The residue that stands out on this target is an arginine. It sits where a helix gives way to a loop, a positive charge beside a patch of oily and aromatic side chains. An antibody aimed here has to satisfy the charge and cover the grease at the same time.

The target is a HEPN domain-containing protein from the Patescibacteria group, and the sequence used may be just one domain of it. The binder is an antibody Fv, a paired heavy and light variable domain. Every structure and binding effect described here was computed, not measured in a laboratory, so whether any of these designs really binds is unknown.

Target sequence: MPYKDKSADWLFFAESDLKTAKAAFKEKIYHIVCFHCHQTMEKSFKAVLARHQRQIPKIHFLAVLFASIVPLEKPKLPEEEVLFMDRFYFPTRYPDTLPGSLPEGLPDKADAAKALEIAEKTLALIKNLLAKKKL

Starting binder, heavy then light chain: VH: EVQLVESGGGLVQPGGSLRLSCAASGFTISSHRMHWVRQAPGKGLEWVGAIEAYSGDTNYADSVKGRFTISADTSKNTAYLQMNSLRAEDTAVYYCAREVFRNSALYFDYWGQGTLVTVSS VL: DIQMTQSPSSLSASVGDRVTITCRASQVIARVLAWYQQKPGKAPKLLIYAASSLQSGVPSRFSGSGSGTDFTLTISSLQPEDFATYYCQQLVNDPATFGQGTKVEIK

Binder residues carry the prefix H: or L:, and residues without a prefix belong to the target. Numbers simply count along each chain.

The arginine is Arg93. In the starting model, H:Glu52 in CDR-H2 formed a salt bridge with it and a hydrogen bond to Tyr94. In CDR-H3, H:Phe101 lay against Phe61, Phe90 and Pro91, while H:Leu106 covered Phe61 and Phe90. The light chain handled the neighbouring helices: L:Val28 met Ala67, L:Ala30 met Ala63 and Val64, L:Arg31 met Leu83, and L:Val32 met Phe61. From CDR-L3, L:Val92 touched Ile59 and Val64, and L:Asn93 touched Ile59. This was the first current lead.

The first step combined H:Y54S + L:R31K + L:V32Y. Should the binder carry all three, its affinity for the target was predicted to fall sharply, so the current lead stayed. H:Tyr54, in CDR-H2, had no steady contact to lose, but the two CDR-L1 residues touched Leu83 and Phe61. The variant could not be placed reliably, so its new contacts are unknown. The larger, more polar tyrosine may have suited the space by Phe61 poorly, though the three replacements cannot be separated.

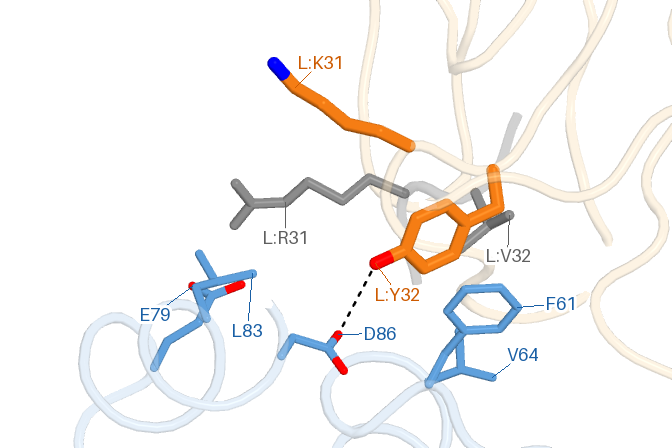
L:V32Y and L:R31K in CDR-L1, old side chains gray and new ones orange, with target residues Phe61, Val64 and Leu83 among those in blue. The close-ups each come from a single predicted structure, whose polar contacts are dashed; some don't hold up in repeat predictions, and the text doesn't count them.

The next step was H:F101I + L:V92M. The pair appeared strongly detrimental to binding in the predictions, and the current lead was kept. H:Phe101 had covered Phe61, Phe90 and Pro91, while L:Val92 sat on Ile59 and Val64. No trustworthy pose emerged for the variant. Isoleucine is oily but lacks an aromatic ring, which may matter beside two phenylalanines; the methionine could also have contributed.

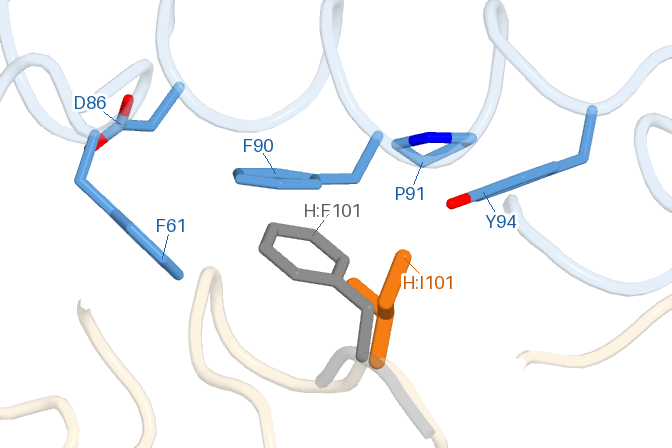
H:F101I, laid onto the earlier design's pose, near target residues Phe61, Phe90 and Pro91.

Then came a single replacement in CDR-L3, L:N93Y. With it, binding was predicted to weaken, and the current lead remained. The tyrosine kept the contact with Ile59, but the pose shifted. H:Glu99 gained a salt bridge with Arg93, while H:Leu106 lost Phe90 and H:Arg33 came close to Arg93. Two positive charges side by side probably offset some of what the salt bridge offered.

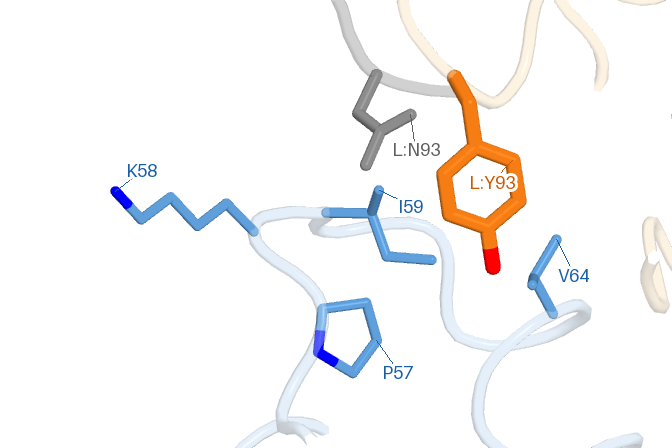
L:N93Y beside target residues Lys58, Ile59 and Val64.

The following step paired L:I29F + L:V92L. Should the binder carry both, its affinity for the target was predicted to drop by a large margin, leaving the current lead in place. L:Ile29, in CDR-L1, had made only slight contact with Val64, and L:Val92 had rested on Ile59 and Val64. Both new side chains are oily but bigger, so crowding is a plausible cause. With no dependable pose, that stays a guess.

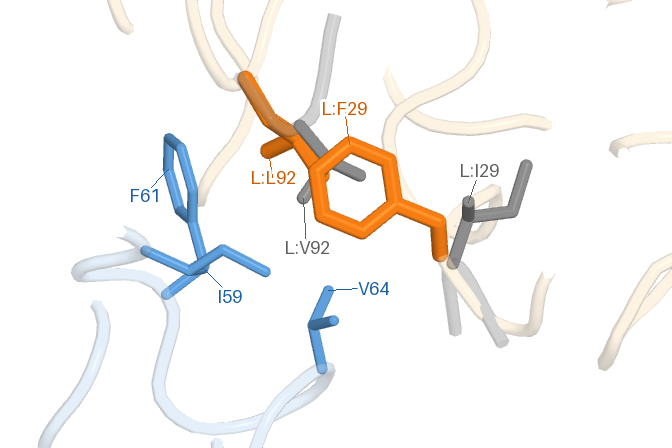
L:V92L and L:I29F around target residues Ile59, Phe61 and Val64.

H:L106W came next, alone, in CDR-H3. It appeared highly detrimental to binding by prediction, and the current lead did not change. H:Leu106 had nestled against Phe61 and Phe90. Tryptophan is also apolar, so the likelier problem is its size, but the variant's position was too uncertain to show a clash.

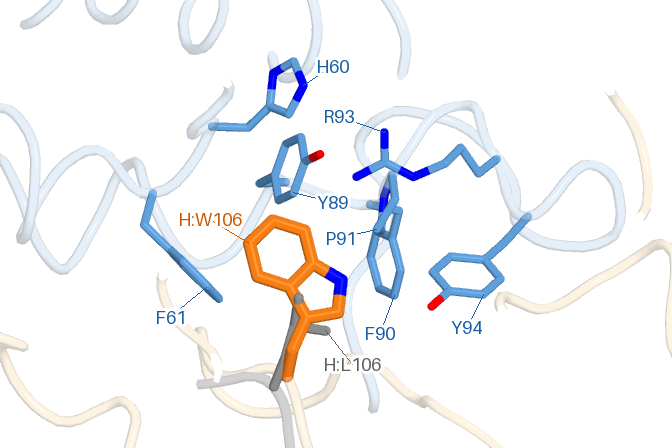
H:L106W near target residues Phe61, Phe90 and Arg93.

After that, the step was H:Y54D + H:F101W + H:S104R. With this trio, binding was predicted to weaken severely, and the current lead held. H:Tyr54 had no steady partner, H:Phe101 covered the aromatic patch, and H:Ser104 grazed Phe61, Leu83 and Asp86. Tryptophan's extra bulk at 101 may have been hard to fit, but the model gave no firm placement, and any of the three could be responsible.

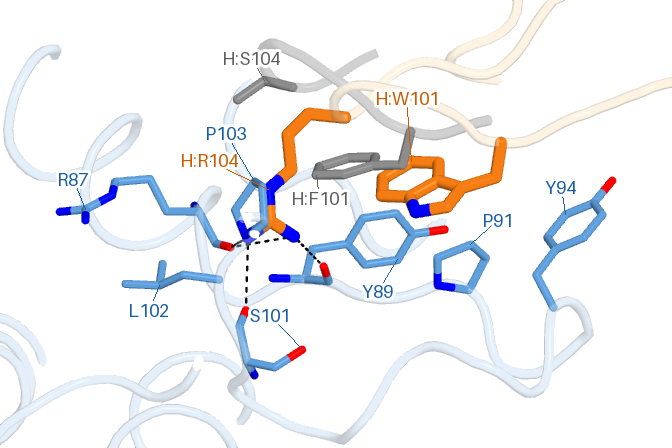
H:F101W and H:S104R near target residues Arg87, Tyr89 and Pro91.

The next step was H:R33V, in CDR-H1. Should the binder carry it, its affinity for the target was predicted to fall steeply, so the current lead stood. H:Arg33 had made only light contact with Tyr94, and the valine variant had no clear pose. The contacts do not explain so large a loss.

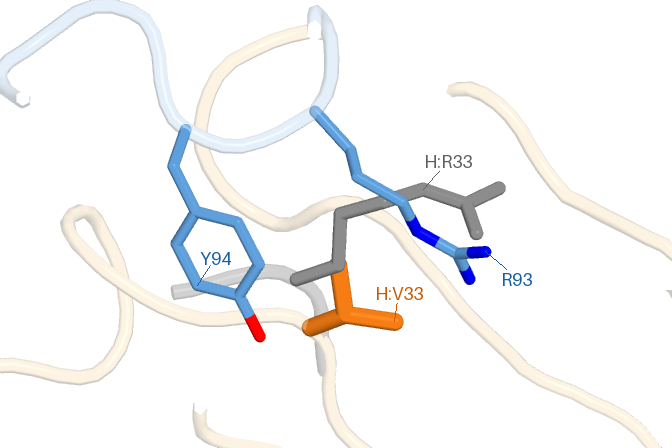
H:R33V beside target residues Arg93 and Tyr94.

Then H:E52Q + H:L106D were tried together. The pair appeared severely detrimental to binding, again by prediction, and the current lead carried on. Glutamine has no charge with which to keep H:Glu52's salt bridge to Arg93, and aspartate puts a charge where leucine had met Phe61 and Phe90. Either change could plausibly hurt, and the unsettled pose does not say which mattered more.

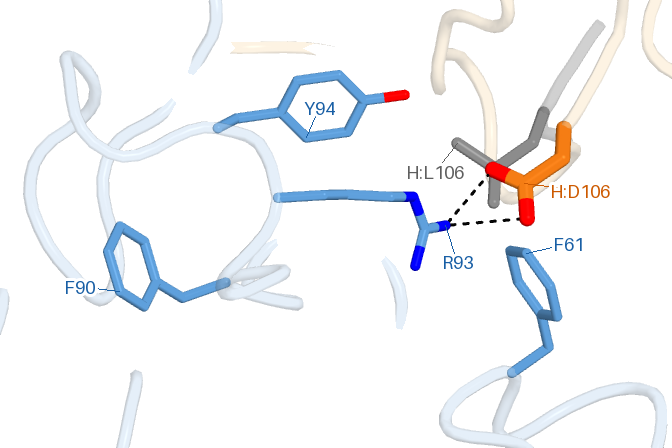
H:L106D near target residues Phe61, Phe90 and Arg93.

L:V28T followed, a single replacement in CDR-L1. With it, binding was predicted to weaken greatly, and the current lead was unchanged. L:Val28 had sat against Ala67. Threonine is close to valine in size but more polar, which may suit that greasy contact less well. The variant's own contacts could not be read with confidence.

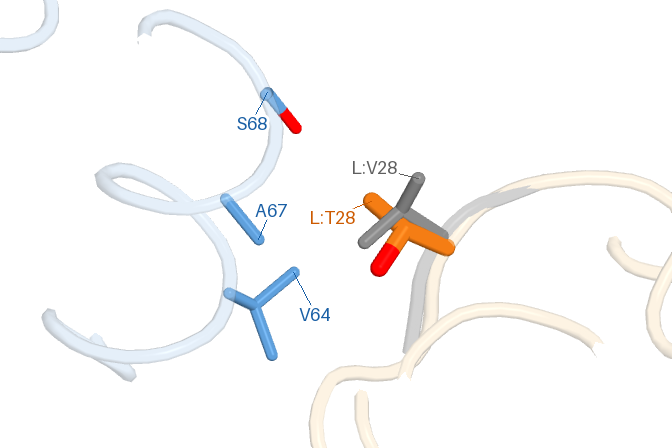
L:V28T, laid onto the earlier design's pose, near target residues Val64, Ala67 and Ser68.

The next step brought in three aromatics: H:F101Y + H:L106F + L:V28F. Should the binder carry them, its affinity for the target was predicted to fall, so the current lead remained. Contacts actually grew in places. H:Tyr101 added Tyr89 and Tyr94, and L:Phe28 reached Ala63 and Val64 as well as Ala67. But H:Phe106 exchanged Phe90 for Pro91 and Arg93, L:Ala30 lost Ala63 and Val64, and H:Arg33 moved up to Arg93. That meeting of like charges may have been part of the cost.

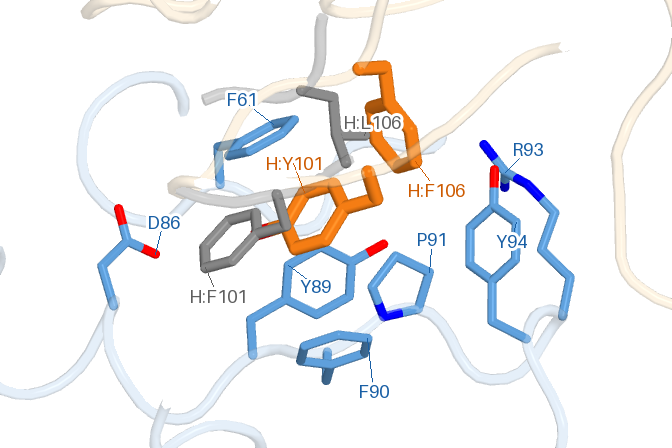
H:F101Y and H:L106F near target residues Phe61, Phe90 and Arg93.

H:F101I then returned with a different partner, as H:F101I + L:A30G. The pair appeared strongly detrimental to binding in the computed ranking, and the current lead was retained. Both replacements trim oily surface: one from the cover over Phe61, Phe90 and Pro91, the other from the contact with Ala63 and Val64. That loss is a reasonable suspect, though no secure pose was available to confirm it.

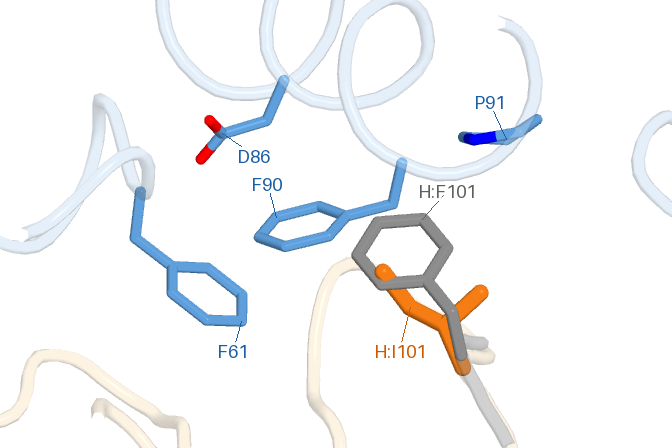
H:F101I, laid onto the earlier design's pose, near target residues Phe61, Asp86 and Phe90.

Next was H:S30G, in CDR-H1. With it, binding was predicted to hold about steady, and the current lead was not replaced. H:Ser30 had no steady contact, and the glycine only brushed Asp96. With so little at stake at this position, a small effect makes sense.

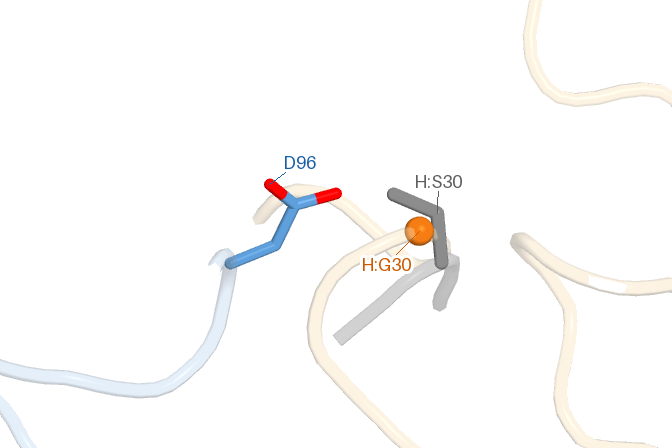
H:S30G beside target residue Asp96.

The step after that was H:R33W + L:V32L + L:L91F. Should the binder carry all three, its affinity for the target was predicted to rise, and this design became the current lead. H:Trp33 lay against Arg93 and Tyr94 and hydrogen-bonded to the backbone of Arg93. L:Leu32 stayed on Phe61, and L:Phe91, in CDR-L3, moved from a light touch on Phe61 to Arg93. H:Glu99 now formed a salt bridge with Arg93 and a hydrogen bond to Tyr94, while H:Glu52 ended up near Asp96, negative facing negative. H:Leu106 lost Phe90, and L:Asn93 lost Ile59. Flat aromatic rings often sit well against arginine, which may have helped, but the credit cannot be divided.

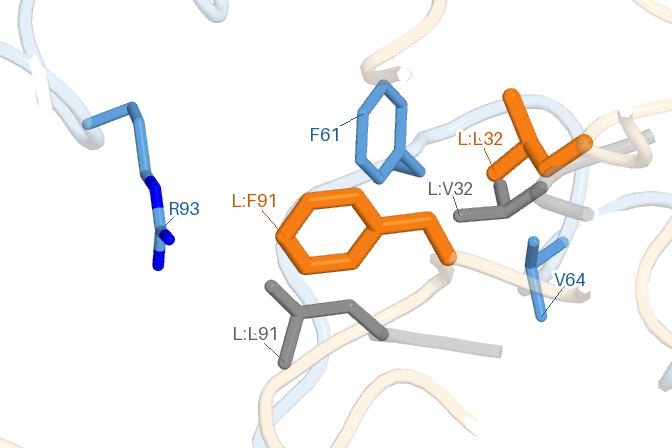
L:V32L and L:L91F near target residues Phe61, Val64 and Arg93.

Built on that lead, the next step was H:S55N + H:S104E. The pair appeared beneficial to binding, by prediction, and was carried forward as the current lead. H:Asn55, in CDR-H2, gained a slight contact with Pro95. H:Ser104 had touched Asp86 and hydrogen-bonded to the backbone of Arg87; H:Glu104 lay along both residues instead. Its negative charge may suit Arg87, though Asp86 is a less welcome neighbour. H:Glu99 also settled more closely on Arg93.

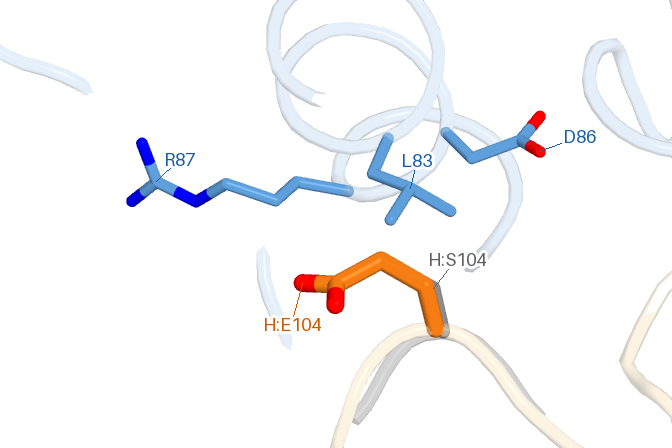
H:S104E near target residues Leu83, Asp86 and Arg87.

Then came H:E52V, alone. With it, binding was predicted to improve, and the design became the current lead. H:Glu52 no longer held Arg93 and sat near Asp96. Valine removed that like-charge pairing and rested on Pro95, where H:Tyr54 and H:Asn55 joined it. Losing the repulsion while gaining oily contact is the likely reason.

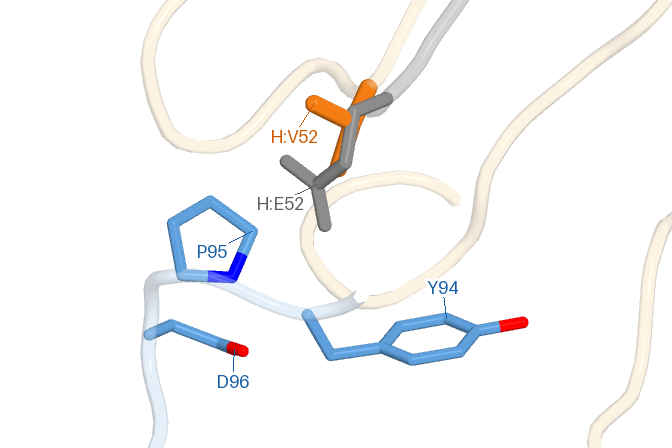
H:E52V near target residues Tyr94, Pro95 and Asp96.

That was the overall best design, predicted to bind far better than the start. It carries H:R33W + H:E52V + H:S55N + H:S104E + L:V32L + L:L91F, and its interface was modelled with confidence.

Final binder, heavy then light chain: VH: EVQLVESGGGLVQPGGSLRLSCAASGFTISSHWMHWVRQAPGKGLEWVGAIVAYNGDTNYADSVKGRFTISADTSKNTAYLQMNSLRAEDTAVYYCAREVFRNEALYFDYWGQGTLVTVSS VL: DIQMTQSPSSLSASVGDRVTITCRASQVIARLLAWYQQKPGKAPKLLIYAASSLQSGVPSRFSGSGSGTDFTLTISSLQPEDFATYYCQQFVNDPATFGQGTKVEIK

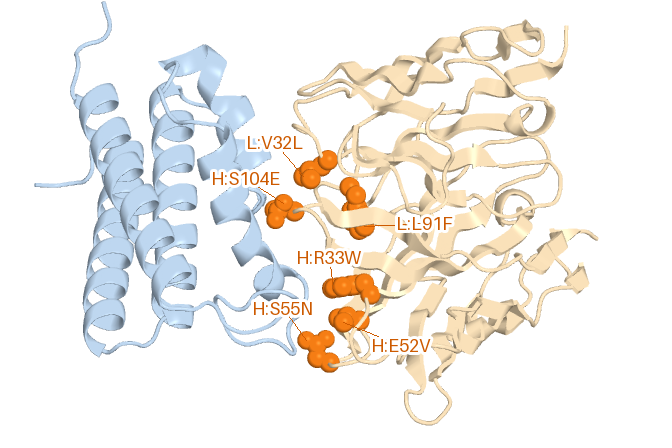
The whole final complex, target pale blue and binder pale orange, with the side chains that differ from the start shown as orange spheres.

What does this target want from a binder? The predictions favor negative charge aimed at Arg93, supplied in the final model by H:Glu99 and L:Asp94, with aromatic H:Trp33 and L:Phe91 lying against the same residue. Valine at 33 did poorly, so removing the arginine there was not enough by itself. Near Pro95 and Asp96, they favor a small oily residue at H:52 once another residue holds Arg93; a negative charge beside Asp96 is best avoided.

Over the aromatic patch, phenylalanine at H:101 and leucine at H:106 outlasted every alternative. Tryptophan at 106 failed on its own, while the other swaps at these two positions were tested only in company. On the light chain, the predictions favor compact, oily side chains at 28, 30, 32 and 92 against Ile59, Phe61, Val64 and Ala67. Only the polar swap at 28 was tested alone, and leucine at 32 arrived with partners. Asparagine at L:93 was preferred to tyrosine, and in the final model it hydrogen-bonds to the backbone of Lys58. Glutamate at H:104 looks promising beside Arg87, but it shares its credit with H:Asn55. H:30 seems free to vary, at least between serine and glycine.